# Minibinder variants against a nuclease A inhibitor-like protein

The target is a nuclease A inhibitor-like protein from Arcicella, or possibly one domain of it. Its site combines a short helical stretch with loops and strand residues.

Target sequence: MLETSTDQNEVNTLKEQILPLIDDLRYPSESDEAVEYFEMEYTTAESISVQDFKLFNGIEPDKEVEAIAIEDFFEPLTRIEDWFGEEEKKYADNALKLQTLLTEKLTDIQVLKIGAVEIDVFLFGIYEENKWIGVKTILIET

Starting minibinder, 80 residues: QERIESREERAEREERQAPYVQNIRELIKLHHELEQVGGGGPEGEKLQAAYNATLEQARVLAKKEEDMMRLFEAFVELFN

Folding the sequences together gives this model.
Amino acid sequence: MLETSTDQNEVNTLKEQILPLIDDLRYPSESDEAVEYFEMEYTTAESISVQDFKLFNGIEPDKEVEAIAIEDFFEPLTRIEDWFGEEEKKYADNALKLQTLLTEKLTDIQVLKIGAVEIDVFLFGIYEENKWIGVKTILIET
Amino acid sequence: QERIESREERAEREERQAPYVQNIRELIKLHHELEQVGGGGPEGEKLQAAYNATLEQARVLAKKEEDMMRLFEAFVELFN
Repeated sequence: MLETSTDQNEVNTLKEQILPLIDDLRYPSESDEAVEYFEMEYTTAESISVQDFKLFNGIEPDKEVEAIAIEDFFEPLTRIEDWFGEEEKKYADNALKLQTLLTEKLTDIQVLKIGAVEIDVFLFGIYEENKWIGVKTILIET
Repeated sequence: QERIESREERAEREERQAPYVQNIRELIKLHHELEQVGGGGPEGEKLQAAYNATLEQARVLAKKEEDMMRLFEAFVELFN
């Protein structure tokens, strides 16, 4: 039996699995910004350094960077409040599915908050050889 | 208070800078390929020529804006 056909038939691409979970997802801050799909082709022989990440993505090398835990990234997205309606619960459920999916499919996950006031946040990890996948969003914090 | 880019301004900047970023990504790929072959022989010479041509293209693109030139100078310092 052909092993490759079984693997491909069981799973849509990771991108195809991520996109429906983030379609209406907004990251809360002073301005609720969309969560967007992110990928890059970069060597997976070792963990990418923050400085190399900034250079590869055209980010000013002197911008401040804070690394945070994946749990800290997802906490605002997965929180359930008593006053939530069906839509808010749906978004939180999708965020929990996203967290589970990314944790299951990726290794070497990094979450980088880059800049101040208008902060770019990237969550990404190794999916397969030379392919890093994740999501990105923007925080507005004045 | 620092000025926050509008969505339109951000999109315009990203579109304007995309060719530069594409060249940087290609340079990083060529750098890794050169490391794999060790730099010698016909394949190494071909990869080095591609690297040098792409580097010049990135430099030309970077000169269009001070912000891109700063990024390019940082790239050169780190990778060259």

Every structure and outcome here is a prediction, with no binding measurement behind it. Each variant is built on and compared with the incumbent, the best design so far.

## 1. D67A and F79Y

What do D67A and F79Y, both in binder helix 3, do to the starting design?

The variant comes out far ahead in the prediction and becomes the incumbent. The start has no reliable placement on the target. Now Y79 hydrogen-bonds to target D52 and rests against target L55, while A67 grazes target E60. Removing an aspartate near that glutamate plausibly relieves repulsion, and tyrosine adds a hydrogen-bonding hydroxyl, but their contributions cannot be separated.

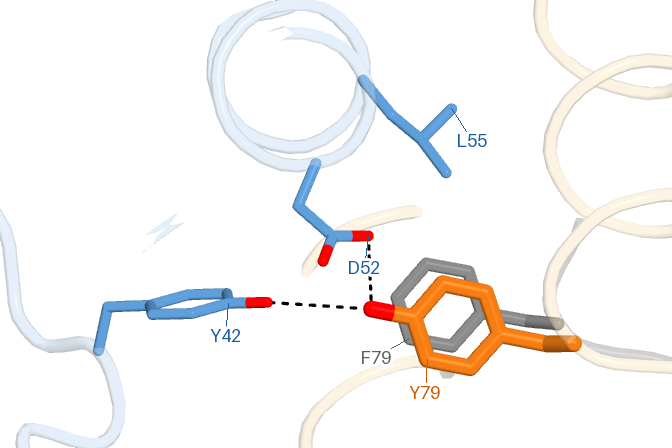
F79Y is shown with the old side chain gray, the new one orange, and target Y42, D52 and L55 blue. Here and below, any dashes link polar atoms that lie close in one sampled model; a bond that most other predictions lack is treated as absent in the text.

## 2. I28H and L71R

How does the binder fare with I28H in helix 1 and L71R in helix 3?

It scores far below the incumbent. I28 lay against target Y42, L55 and F56, and L71 against target G58; the variant has no dependable docking position. Polar side chains probably suit these largely nonpolar contacts poorly.

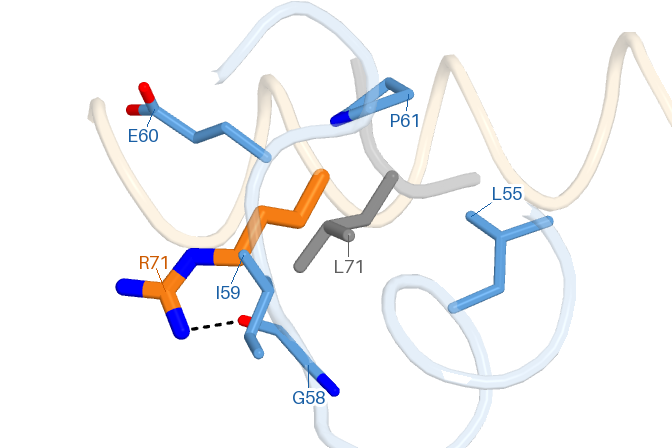
L71R is shown with target L55 and G58 through P61.

## 3. R7N and F75K

What follows from R7N in helix 1 together with F75K in helix 3?

The pair is predicted to destabilize the complex greatly. R7 formed a salt bridge with target E33 and F75 covered target L55, but the binder's placement is now uncertain. Losing the charge pair, putting a charge against leucine, or both could be responsible.

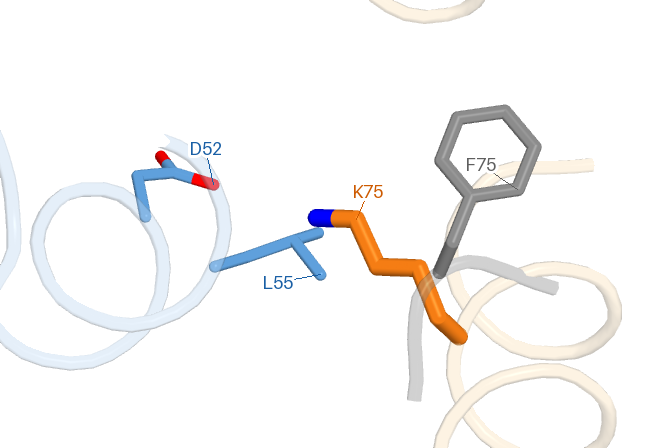
F75K is overlaid on the earlier design's pose, beside target D52 and L55.

## 4. I24K and R25K

Do the helix 1 changes I24K and R25K help or hurt?

They are expected to hurt badly. Previously I24 touched target L55, while R25 leaned on target F56 and hydrogen-bonded to its backbone and to target N57. No trustworthy arrangement remains. Lysine may be too polar at 24, and at 25 it keeps the charge without arginine's broad hydrogen-bonding group.

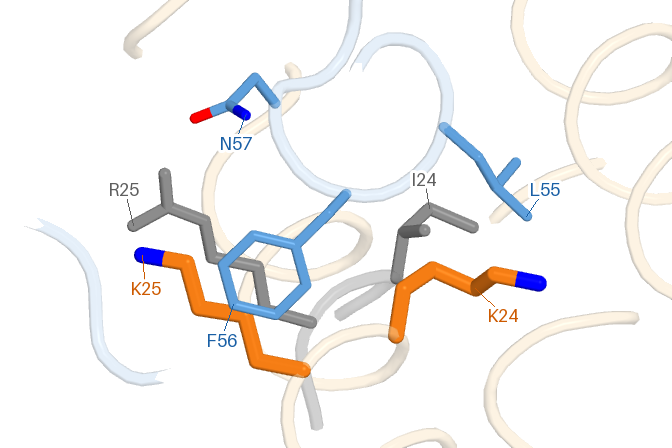
R25K and I24K appear with target L55, F56 and N57.

## 5. I28L and L71I

What happens when isomers trade places, with I28L in helix 1 and L71I in helix 3?

This variant scores far above the incumbent and replaces it. L28 keeps the contacts with target Y42, L55 and F56, while I71 extends beyond target G58 to I59 and E60. Binder H32 gains a hydrogen bond to target Y42 and binder E2 engages target A116, though R25 loses its bond to target N57. The altered branching likely improves the fit at one or both positions.

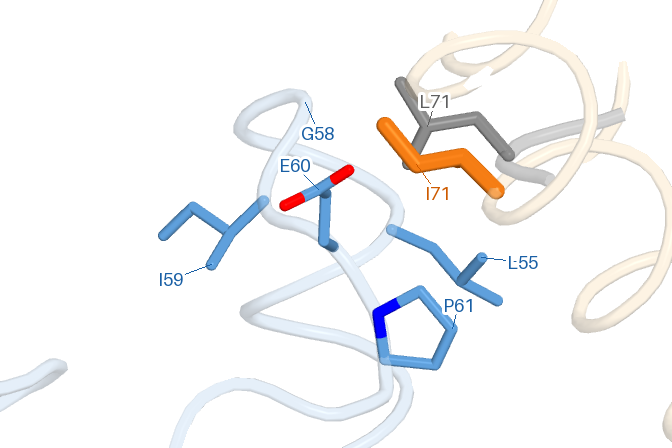
L71I appears beside target L55 and G58 through P61.

## 6. L28V and A74S

Where do L28V in helix 1 and A74S in helix 3 leave the design?

It falls far behind in the prediction. V28 still reaches target F56 but loses Y42 and L55, and binder H32 loses its hydrogen bond to target Y42. S74 meets target P61 as alanine did. Valine's shorter reach is the likelier cause, though serine may contribute.

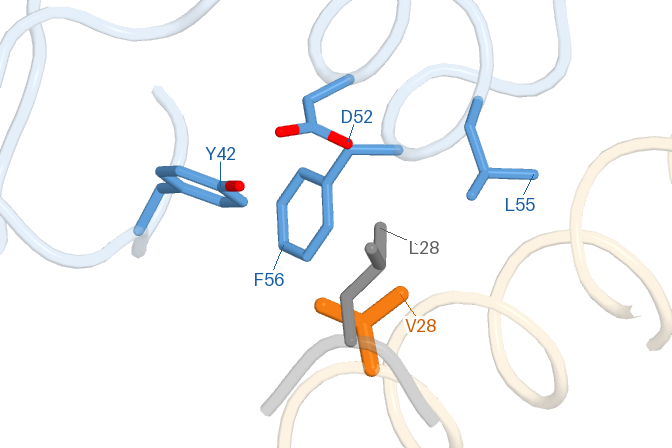
L28V is drawn with target Y42, D52, L55 and F56.

## 7. R25I and R70M

What is the effect of R25I in helix 1 with R70M in helix 3?

A large destabilization is predicted. I25 stays against target F56 but cannot hydrogen-bond to its backbone. M70 touches target P61 and D62, giving up the salt bridge to target E60. Nonpolar contact seems a poor substitute for at least one of these polar interactions.

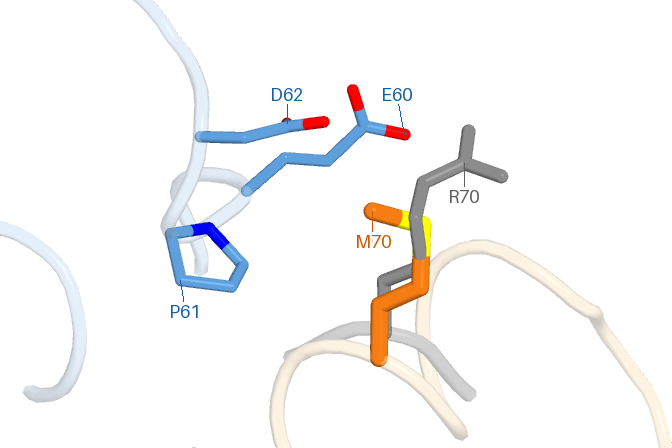
R70M is shown with target E60, P61 and D62.

## 8. R70K

How does R70K in helix 3 perform alone?

It scores about level with the incumbent, which stays. K70 lies along target P61 and forms a salt bridge with target D62 in place of E60. This acidic loop appears to accept either positive side chain.

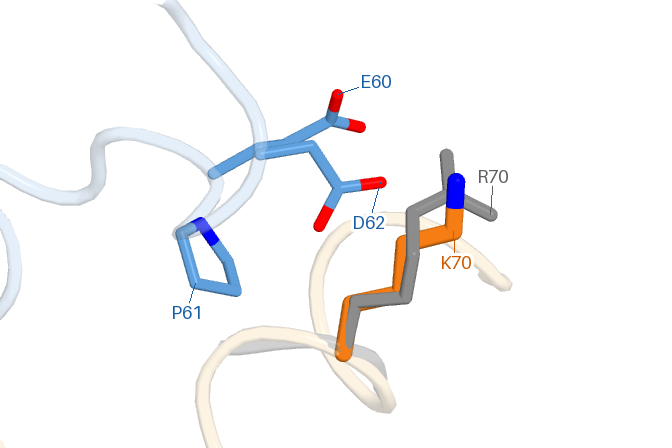
R70K is drawn beside target E60, P61 and D62.

## 9. E5H and A67G

What comes of E5H in the binder's N-terminal loop and A67G in helix 3?

The changes are expected to hurt considerably. H5 keeps the backbone hydrogen bond to target E118 and replaces a like-charge approach with further bonding and packing. However, G67 only skims target E60, where alanine sat snugly, and binder R10 trades its salt bridge with target D120 for one with E33. These losses, or glycine's tendency to loosen helices, may outweigh the local gain.

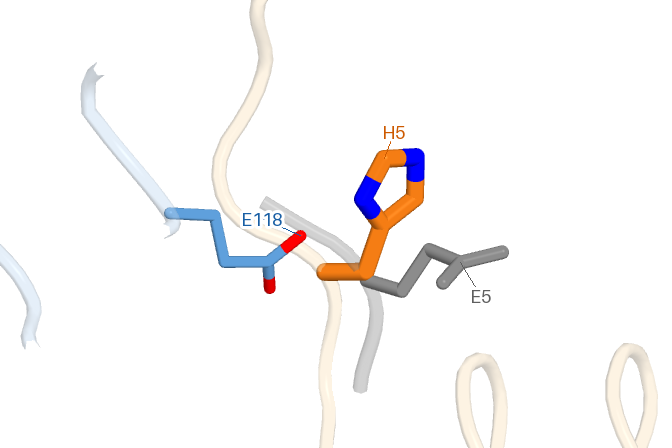
E5H appears with target E118.

## 10. R10E and K29S

How do R10E and K29S, both in helix 1, compare with the incumbent?

They come out behind in the prediction. R10 formed salt bridges with target E118 and D120 and rested on target I138; E10 instead brings negative charge near E118. Neither residue at 29 has a lasting target contact, so the charge reversal is the more probable cause.

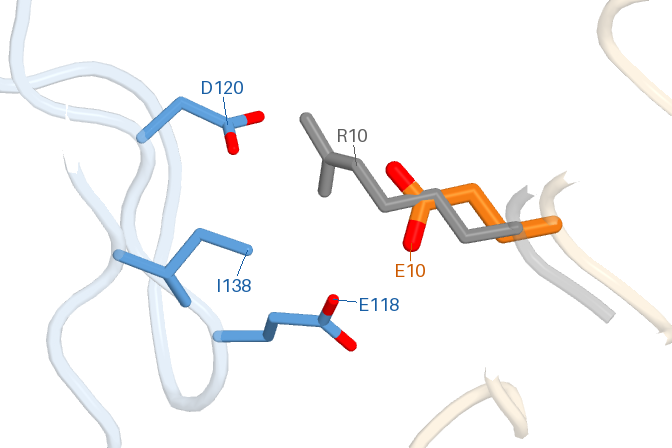
R10E is shown with target E118, D120 and I138.

## 11. E2D and L78Y

What results from E2D in the N-terminal loop plus L78Y in helix 3?

The variant scores below the incumbent. The shorter D2 loses the packing and hydrogen bond that E2 made with target A116. L78 only brushed target Q51, D52 and L55, whereas Y78 presses against Q51 and hydrogen-bonds to it. Either the lost loop contact or the bulkier ring could carry the cost.

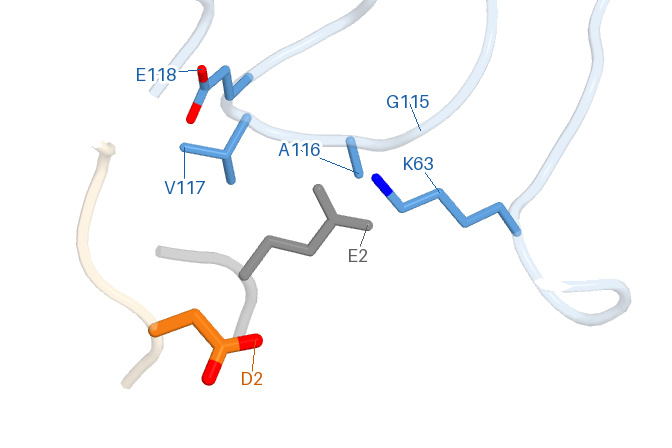
E2D is drawn with target K63 and G115 through E118.

## 12. L78F

What does L78F in helix 3 do by itself?

It is predicted to destabilize the complex. F78 settles against target Q51, replacing leucine's light contacts, and binder E2 leaves target A116. The contacts offer no clear explanation, but together with the tyrosine variant this suggests that an aromatic ring fits poorly here.

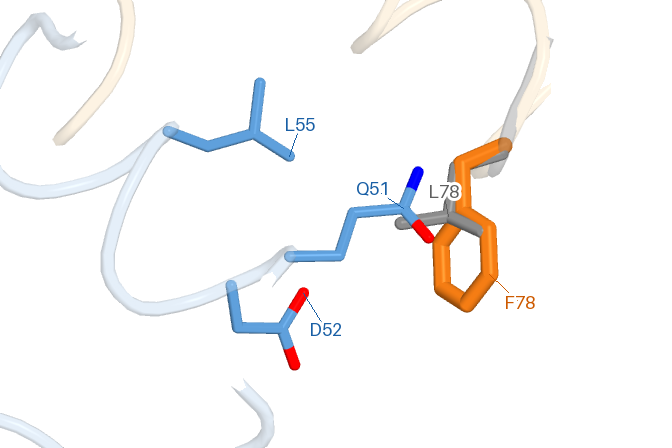
L78F appears beside target Q51, D52 and L55.

## 13. N23L and R70K

What if N23L in helix 1 accompanies R70K in helix 3?

The prediction is essentially unchanged, and neither change is kept. Position 23 makes no persistent target contact before or after. K70 retains the salt bridge to target E60, adds one to D62 and touches P61, again suggesting that lysine can stand in for arginine.

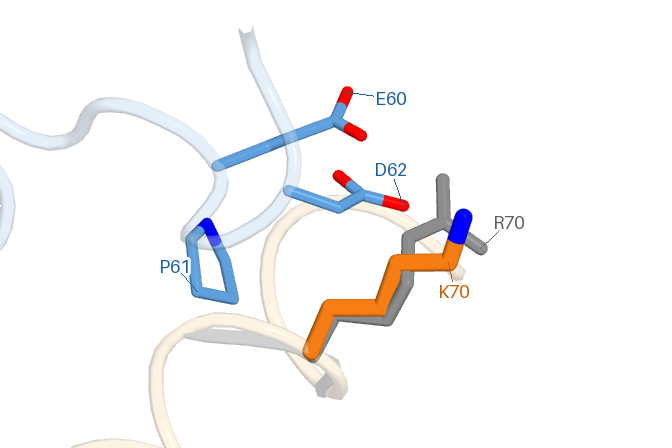
R70K is shown near target E60, P61 and D62.

## 14. E2M and I71K

How does the design respond to E2M in the N-terminal loop and I71K in helix 3?

It scores far below the incumbent. M2 shifts from target A116 to V117. K71 hydrogen-bonds to the backbone of target G58 but loses target I59, while binder E5 and H32 lose their hydrogen bonds to target E118 and Y42. As with the earlier arginine, a charge at 71 is a plausible but unisolated cause.

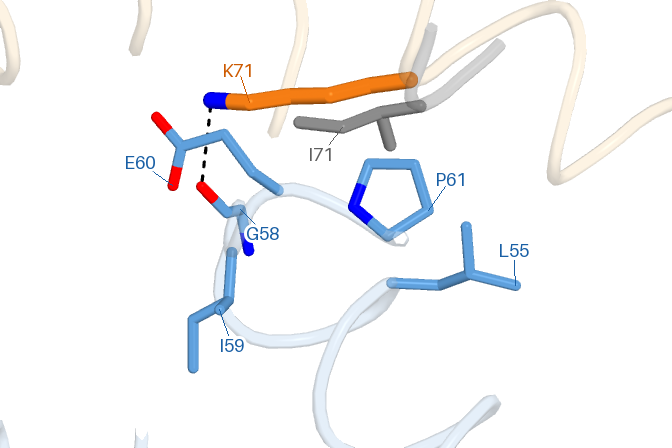
I71K is drawn with target L55 and G58 through P61.

## 15. E5F and R25S

Are E5F in the N-terminal loop and R25S in helix 1 expected to help or hurt?

They are expected to hurt a great deal. Yet F5 keeps the backbone hydrogen bond to target E118 and adds packing there, and S25 preserves both kinds of contact that arginine made with target F56. The contacts do not explain this result.

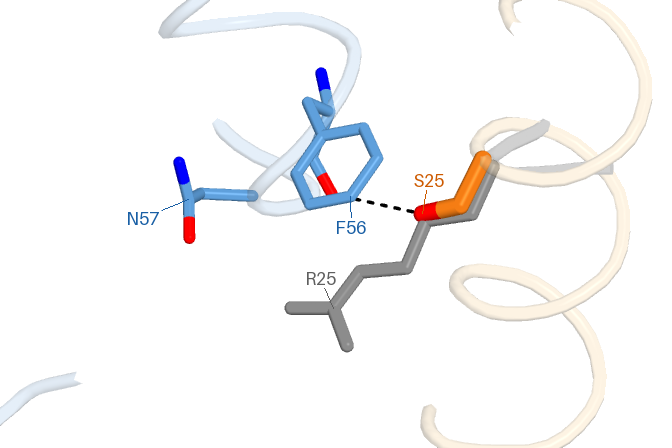
R25S appears with target F56 and N57.

## 16. K29Y

Where does K29Y in helix 1 rank?

It comes out roughly even in the prediction, so the incumbent stands. Neither lysine nor tyrosine consistently reaches the target, which probably explains the tolerance.

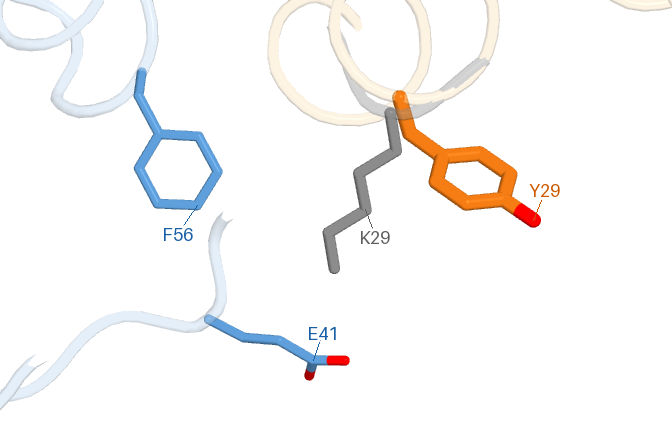
K29Y is shown with target E41 and F56.

## 17. Y20F

What happens when Y20F removes a hydroxyl from helix 1?

The variant scores above the incumbent and takes its place. Neither ring holds a steady target contact, and binder E2 loses target A116 while H32 loses its packing against target Y42. The interface contacts do not account for the gain; an effect on the binder's own fold is possible.

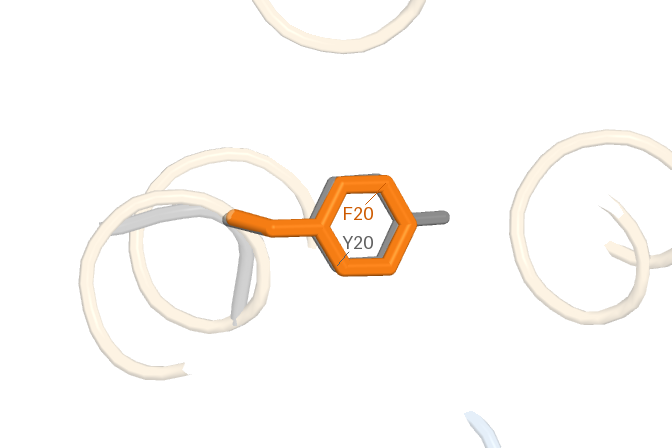
Y20F is shown with no target residue close enough to draw.

## The final design and what the target favors

The best design carries Y20F, I28L, D67A, L71I and F79Y. It comes out far ahead of the start, with a confidently predicted interface.

Final sequence: QERIESREERAEREERQAPFVQNIRELLKLHHELEQVGGGGPEGEKLQAAYNATLEQARVLAKKEEAMMRIFEAFVELYN

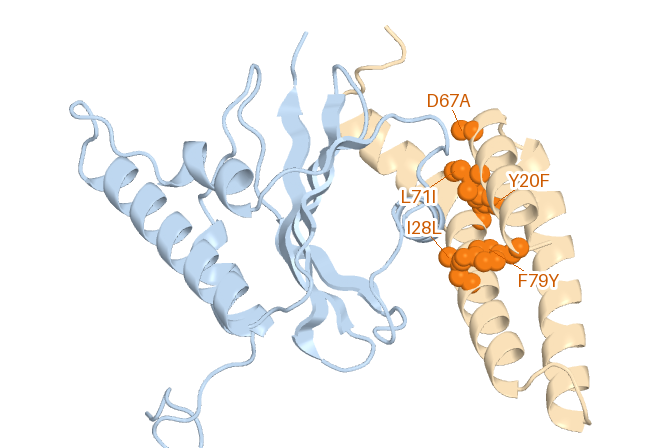
The final complex shows the target in pale blue and the binder in pale orange, with side chains that differ from the start as orange spheres.

The predictions favor a nonpolar center. Binder I24, L28 and F75 gather around target L55, with L28 also reaching Y42 and F56. Binder V21, A67, I71 and A74 cover the target loop from G58 to P61. Shape appears to matter: leucine at 28 with isoleucine at 71 far outranks the reverse.

Around this center, they favor positive side chains facing the target's acids: R7 at E33, R10 at E118 and D120, and arginine or lysine at 70 near E60 and D62. Binder R25, H32 and Y79 supply hydrogen bonds to the target's F56 backbone, Y42 and D52, respectively. In the binder's loop, I4 rests on target V117 and E5 makes a backbone hydrogen bond with target E118.

Binder positions 23 and 29 tolerate N23L and K29Y, phenylalanine is preferred to tyrosine at 20, and leucine to an aromatic ring at 78. The remaining cautions rest on paired changes: the predictions disfavor polar or charged residues at 24, 28, 71 and 75, valine at 28, acids at 10 and 67, glycine at 67, and replacing E5, R7 or R25.